Q: The target is the thioredoxin-dependent peroxiredoxin of Deinococcus hopiensis.

Target sequence: MAPNATPALQTGEPAPDFTALDENGRPVTLSSYRGRWVVLFFFPRASTSHCQMQARRFQALYPEFHLAHAAIAGVSVDPRHSQERFRSACQLSFPLVADADQAVSSAYGVLGEPMPEEDLPVTRRETFLISPEGHIAYRWEGVVPNVHADEVLDQLREMQGMPLLPRQRHREKERQPSSCLRNGCGFTAWCVERSKRKRAYR

Starting minibinder sequence: MLTEEDKEFVARAVAGADISDMTFDELSDRFERLADILEDTPYSELGFTAKELGRAFNRIERLRYLRYRRLQ

Predicted structure:
Amino acid sequence: MAPNATPALQTGEPAPDFTALDENGRPVTLSSYRGRWVVLFFFPRASTSHCQMQARRFQALYPEFHLAHAAIAGVSVDPRHSQERFRSACQLSFPLVADADQAVSSAYGVLGEPMPEEDLPVTRRETFLISPEGHIAYRWEGVVPNVHADEVLDQLREMQGMPLLPRQRHREKERQPSSCLRNGCGFTAWCVERSKRKRAYR
Amino acid sequence: MLTEEDKEFVARAVAGADISDMTFDELSDRFERLADILEDTPYSELGFTAKELGRAFNRIERLRYLRYRRLQ
Repeated sequence: MAPNATPALQTGEPAPDFTALDENGRPVTLSSYRGRWVVLFFFPRASTSHCQMQARRFQALYPEFHLAHAAIAGVSVDPRHSQERFRSACQLSFPLVADADQAVSSAYGVLGEPMPEEDLPVTRRETFLISPEGHIAYRWEGVVPNVHADEVLDQLREMQGMPLLPRQRHREKERQPSSCLRNGCGFTAWCVERSKRKRAYR
Repeated sequence: MLTEEDKEFVARAVAGADISDMTFDELSDRFERLADILEDTPYSELGFTAKELGRAFNRIERLRYLRYRRLQ
């Protein structure tokens, strides 16, 4: 009876290879990344505020991932046009795979259960760190969207034997006077717009 | 700093409490409050793992999507 359970992908196993189209109709082939680390993050729905939160943080840290010799690719079951709008809205520098036939998500074991009355499963929010040799080096089955990219970068740097960086989610705040970032700046458009965006984004 | 109200809020979110009757907007507010707390608070200070916290976000997102779909 154990054979009817599909085992979860585990650290050390080969990452399932794939070729799938990105938001521009260009192929993304996992095995083409050999020699580099790959951050493969799965997300439930393109362009939602929650998925934008995660993707924007990956983008904010993109130079650090590049310096660590790591590529980033996002995957969801959304069609290409949705992924294109998502990438454009967040000005992402990495590809978004349009896994509309669910093949990549299925191979990685990250499809959610079908719901009654719901026609399409959604992808669970999970991330795989894939080594330059194509093996799963780490898997996050739980993701806190606004800080996840920092956690992935920390894990990557630890595996490379590099010192951890100070958390960068407050880097811009630390460049400005403390009163501007915490309260009382009032006069810089950056501080005011960020405060309004946080409250009005909904 | 992390208040007792924030600790209780996170614990209830991890337990999946209080969300079954929430509207789309209420679920959105809950998600953002949880994210705001976690932006500045180490998981160890709250006593939960990344996996437990991530599942709390996933529950909110899933339910929020179901509410959105009903509005279509």

A: Every structure described here, and every gain, loss or neutral effect, is computed rather than measured.

Q: What does Y65Q, in the binder's third helix, do?

A: Predicted binding is greatly reduced. The tyrosine lies against target R45 and E118 and hydrogen-bonds to E118, whereas the glutamine mutant cannot be placed reliably on the target. Glutamine can also form hydrogen bonds, so the ring's reach and broad surface are probably what is missed.

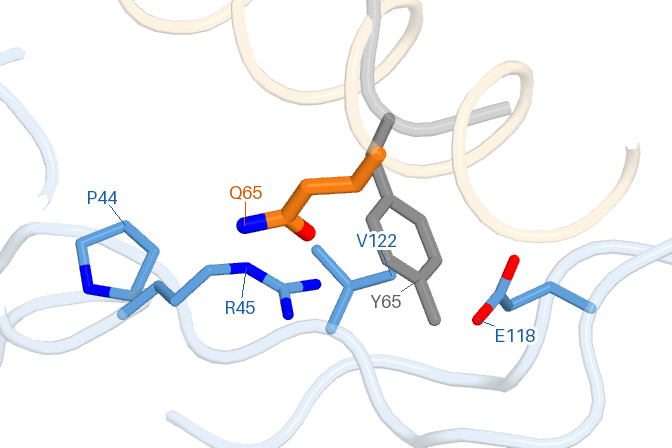
Y65Q is shown near target R45 and E118, with the old side chain gray, the new one orange and target residues blue. Dashes in these pictures mark polar contacts in a single prediction; only those that persist from model to model count as bonds in the text.

Q: And A35N, in the second helix?

A: The modelled interface deteriorates sharply. Binder A35 touches target M53 and has a backbone hydrogen bond with target N146. With asparagine, no dependable binding arrangement emerges. A larger, polar group may fit poorly beside the nonpolar methionine.

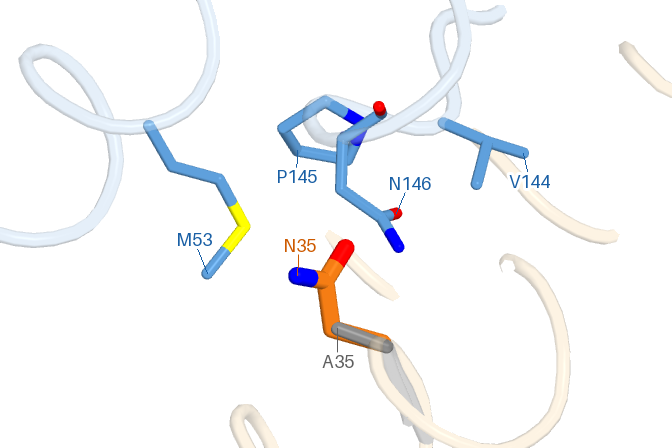
A35N is laid onto the earlier pose, beside target M53 and N146.

Q: How does L53I, in the third helix, compare?

A: It is inferior to the incumbent, still the starting design, by the score. Leucine only grazes target V144, while isoleucine rests against it. The binder shifts, gaining contacts with target G142 and R197, but binder Y43 and R69 lose their packing against target E151 and E118, respectively. Those losses may outweigh the gains.

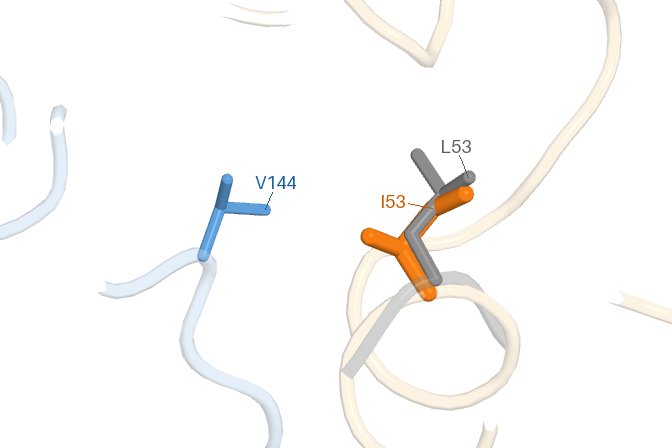
L53I is shown by target V144, with the old binder laid onto the new pose.

Q: What happens with E61L, further along that helix?

A: This edit is predicted to impair binding severely. Binder E61 sits against target H50 and forms a salt bridge with target R125, and the mutant has no trustworthy placement. Leucine offers packing surface but cannot pair with arginine, which suggests that the negative charge matters here.

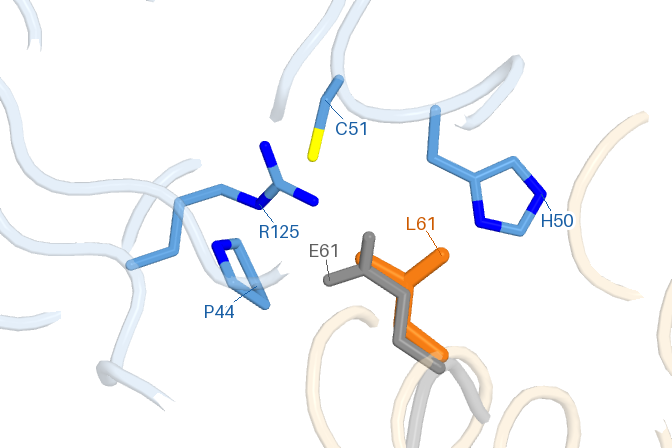
E61L is overlaid on the earlier pose, near target H50 and R125.

Q: Back at binder position 53, what about L53F?

A: Predicted binding is reduced. Despite its size, phenylalanine only brushes target V144, just as leucine does. The binder moves, bringing its E32 against target R194 and its L66 against target P116. These contacts do not explain the decline, though both replacements for L53 disturb the binder's seating.

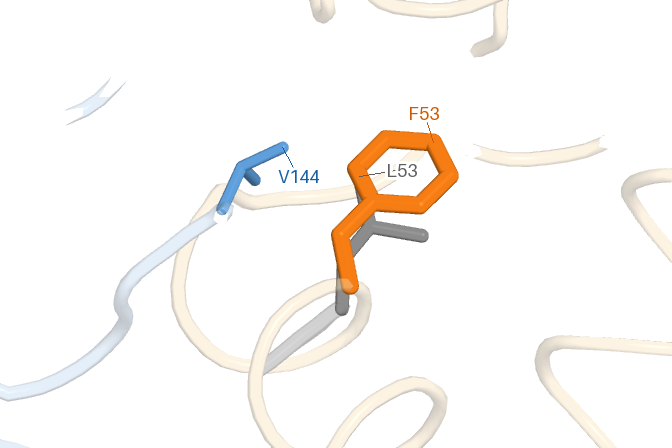
L53F appears beside target V144.

Q: How does A35S fare in the second helix?

A: The modelled interface deteriorates. Serine keeps the backbone hydrogen bond with target N146 but loses alanine's contact with target M53. As with asparagine, polarity seems a poor match for this spot, even in a small side chain.

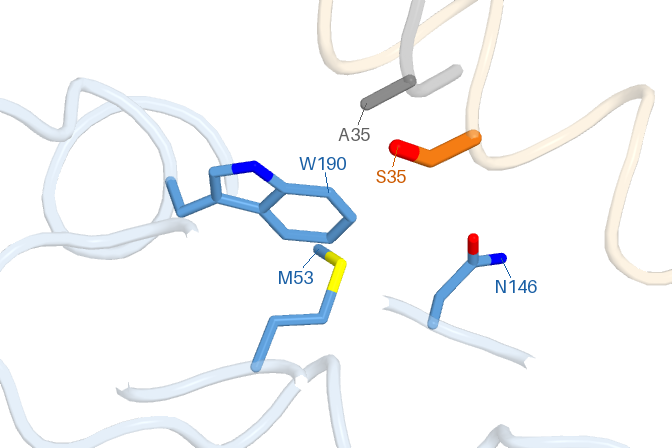
A35S is drawn with target M53 and N146.

Q: What does Y43G do in the loop between the second and third helices?

A: It is predicted to impair binding. Binder Y43 covers target V144, V147 and E151 and hydrogen-bonds to E151. Glycine makes no lasting contact, and the binder shifts. Its L53 now meets target V144, but apparently cannot make up for a ring that suits the valines and a hydroxyl that suits the glutamate.

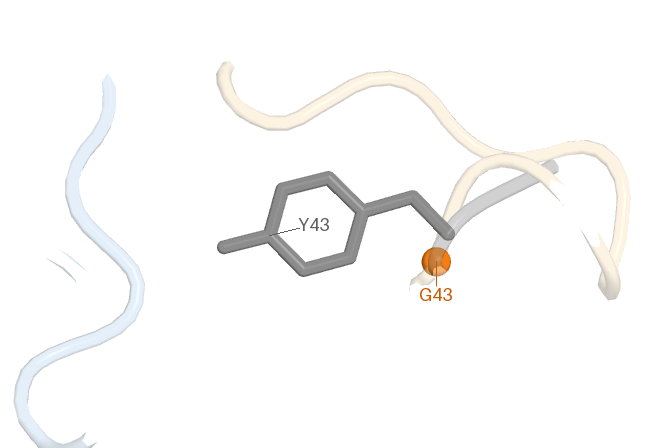
Y43G is shown with the old binder laid onto the new pose.

Q: And E39D, in the second helix?

A: The mutant is inferior by the score. Glutamate rests against target H170. The shorter aspartate keeps that contact, also touches target R171 and hydrogen-bonds to its backbone, while the binder changes position. The added contacts leave the decline unexplained.

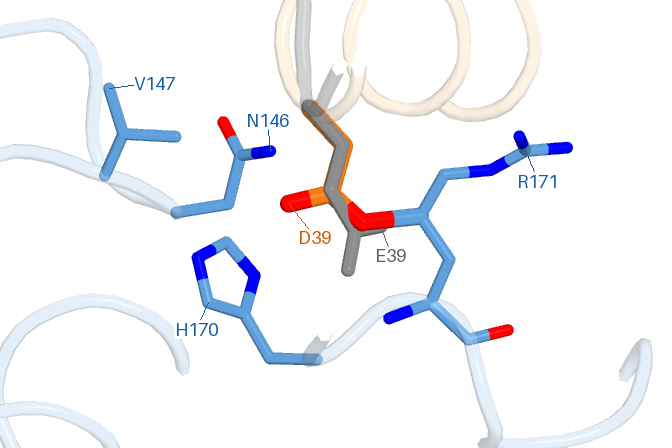
E39D is shown near target H170 and R171, with the old binder superposed on the new pose.

Q: What comes of F48M, in the loop before the third helix?

A: Predicted binding is improved, and this mutant becomes the incumbent. Neither phenylalanine nor methionine touches the target consistently, although binder E39 gains a contact with target R171. The more flexible methionine may help indirectly, by changing how the binder settles, but the contacts give no clear cause.

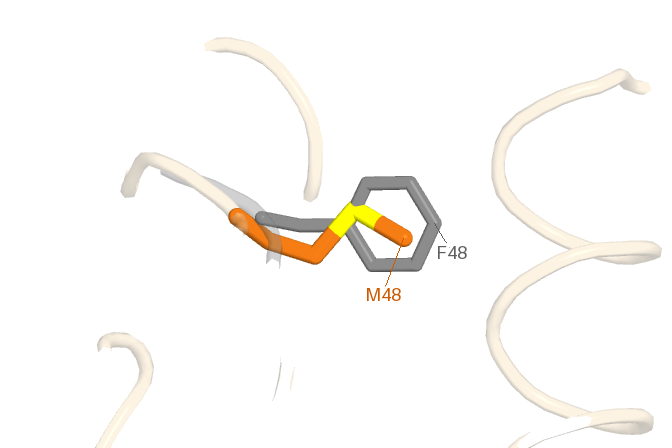
F48M is seen in close-up.

Q: With F48M carried forward, what does R64Q do in the third helix?

A: The modelled interface improves, so R64Q is kept too. Arginine leans against target H50, whereas glutamine hydrogen-bonds to it. The binder repositions: its E61 gains a hydrogen bond to target T48, and its F24 and Y68 reach target F187, while its Y65 leaves target Y201 and its Y68 leaves target A200 and Y201. A shorter, neutral amide may be a better partner for the histidine, though the wider rearrangement could also contribute.

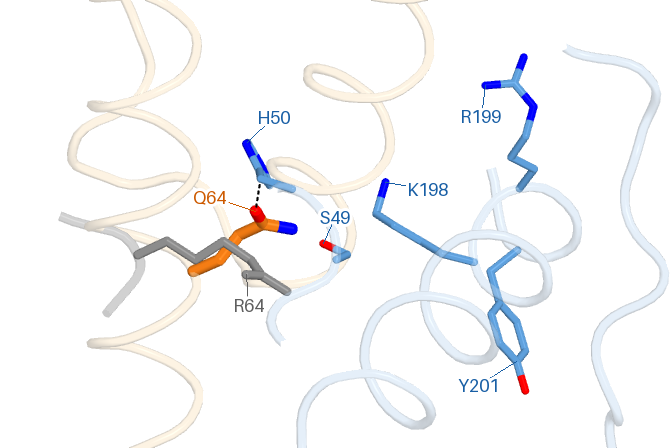
R64Q is drawn with target S49, H50 and Y201.

Q: How does L38A, in the second helix, compare with F48M+R64Q?

A: Predicted binding is essentially unchanged, and the edit is not kept. Leucine presses on target V144, while alanine only skims V144 and V147. Binder E39 loses a hydrogen bond to the backbone of target R171, but binder L53 comes into contact with target V144, perhaps compensating for the missing leucine.

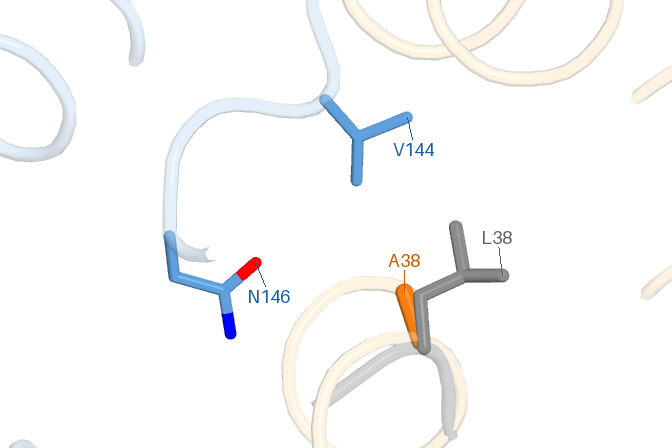
L38A appears with target V144 and N146.

Q: What about E61Y, in the third helix?

A: It is far inferior by the score. In the incumbent, binder E61 hydrogen-bonds to target T48, touches H50 and pairs with R125. The tyrosine mutant yields no reliable complex. Leucine and tyrosine both remove the carboxylate, so this polar site probably depends on that charged group.

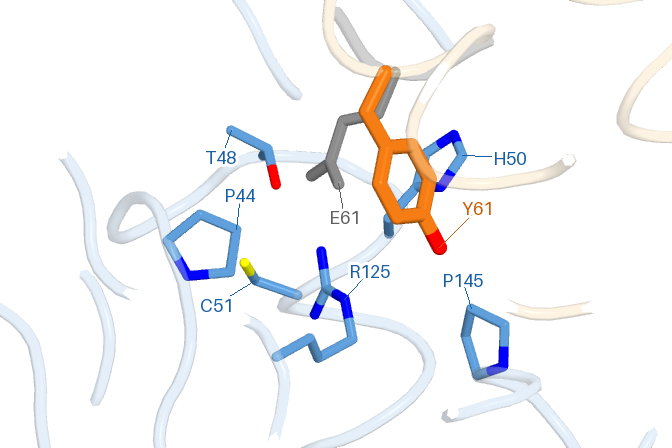
E61Y is laid onto the earlier pose, among target T48, H50 and R125.

Q: And L66A, toward the end of that helix?

A: This edit is predicted to improve binding, and it joins the incumbent. Leucine makes only glancing contact with target M115 and E117, while alanine sits against target P116. Binder R62 moves its packing from target M115 to P116, and binder L53 meets target V144. A small side chain plausibly lets the helix fit more snugly against this target loop.

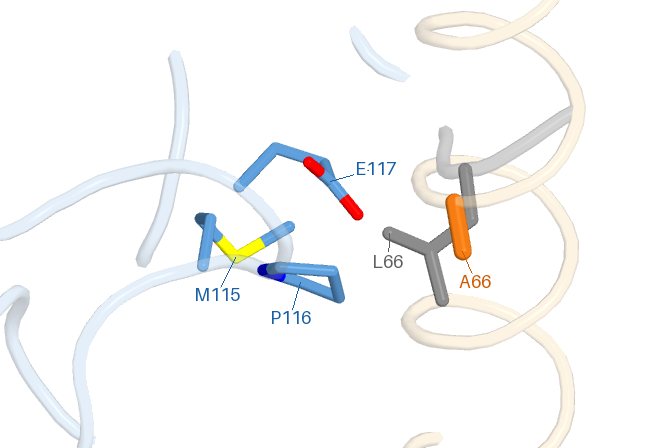
L66A is shown beside target M115, P116 and E117.

Q: Starting from F48M+R64Q+L66A, what does F57N do in the third helix?

A: Predicted binding stays about level, so the incumbent keeps F57. The ring contacts target H50, V144 and P145. Asparagine gives up V144, retains the others and adds a backbone hydrogen bond with H50. Binder L53 also loses target V144. Meanwhile, binder E39 gains a salt bridge with target R57 and a hydrogen bond to target N146, and binder Q64 hydrogen-bonds to target S49. The polar gains may offset the lost nonpolar packing.

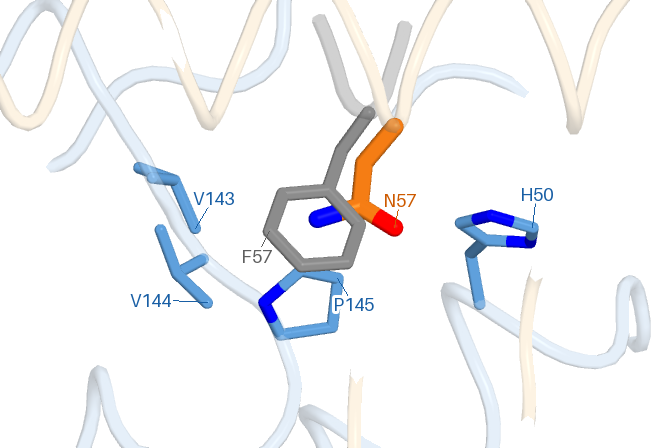
F57N is drawn with target H50, V144 and P145.

Q: What is the effect of R62Q, in the same helix?

A: Predicted binding is reduced. Binder R62 forms a salt bridge with target E113, hydrogen-bonds to the backbone of target P114 and lies along P116. Glutamine holds no persistent contact with the target, probably because it lacks the length and positive charge to engage this acidic loop.

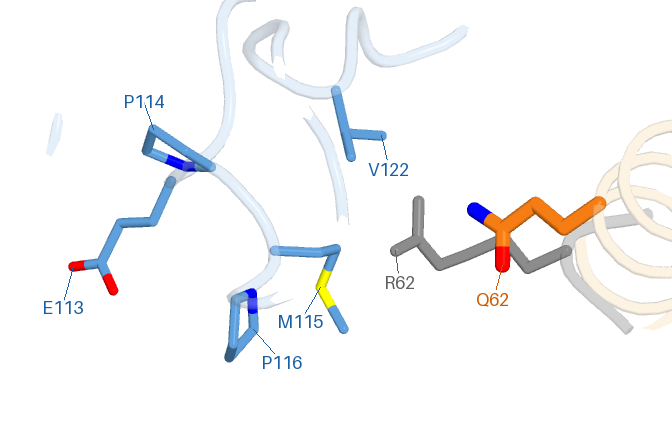
R62Q appears near target E113, P114 and P116.

Q: Returning to the second helix, how does A35E fare?

A: The modelled interface deteriorates. Glutamate preserves alanine's packing and backbone hydrogen bond with target N146, but both it and binder F31 lose touch with target M53. Together with the asparagine and serine mutants, this points to a preference for a small, nonpolar side chain.

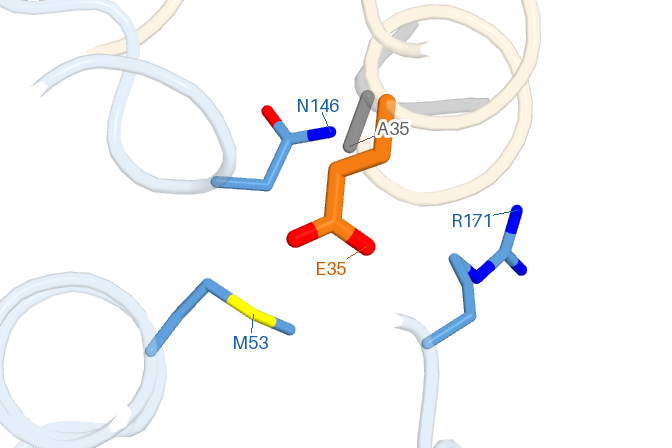
A35E is shown with target M53, N146 and R171.

Q: And E32Y, about a turn away?

A: There is no appreciable change in predicted binding, and the incumbent stands. Glutamate scarcely reaches target M53, whereas tyrosine lies against target M53 and R175 as the binder shifts. The ring supplies extra contact, and it is unclear why that brings no benefit.

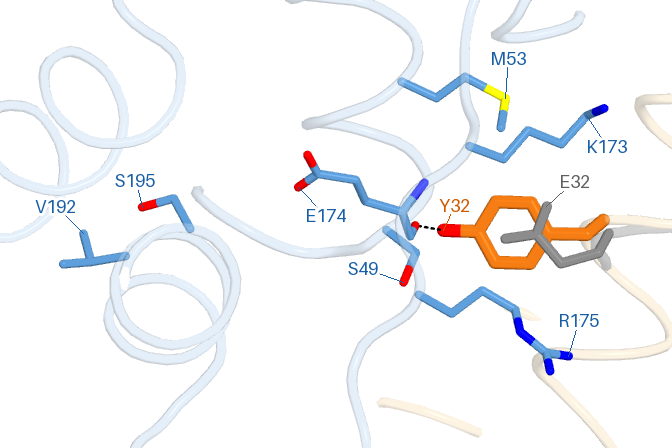
E32Y is drawn near target M53 and R175.

Q: Which design is best overall?

A: The F48M+R64Q+L66A mutant, which is far superior to the starting design by the score and has a confidently predicted interface.

Final sequence: MLTEEDKEFVARAVAGADISDMTFDELSDRFERLADILEDTPYSELGMTAKELGRAFNRIERLQYARYRRLQ

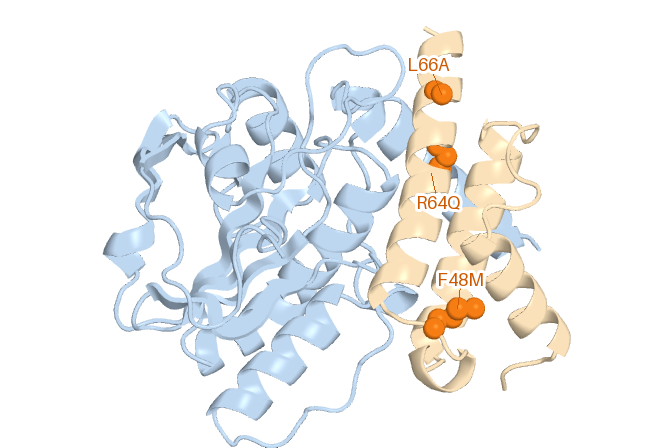
The final complex shows the target in pale blue and the binder in pale orange, with the side chains changed by F48M+R64Q+L66A as orange spheres.

Q: What does this target want from a binder?

A: The predictions favor nonpolar packing around target M53, V144 and P145, bordered by well-matched polar partners. The most sensitive binder positions tested are 61, 65 and 35. They favor glutamate at 61 for target T48, H50 and R125, tyrosine at 65 for the target loop around E118, and alanine at 35 beside target M53 and N146. The binder's Y43 also counts, spanning target V144, V147 and E151, as does its long, positive R62 opposite target E113.

The modelled gains come from a neutral hydrogen-bonding glutamine at binder position 64 facing target H50, a small alanine at 66 against target P116, and methionine at 48, away from direct contact. Binder positions 32, 38 and 57 each tolerate the one replacement tried.

The predictions argue against removing the binder's charges at 61 or 62, stripping the rings from 43 or 65, putting polar side chains at 35, shortening E39 to aspartate, or exchanging L53 for isoleucine or phenylalanine. Extra contact at an edited residue does not ensure better predicted binding, so each edit is best judged by how the whole interface responds.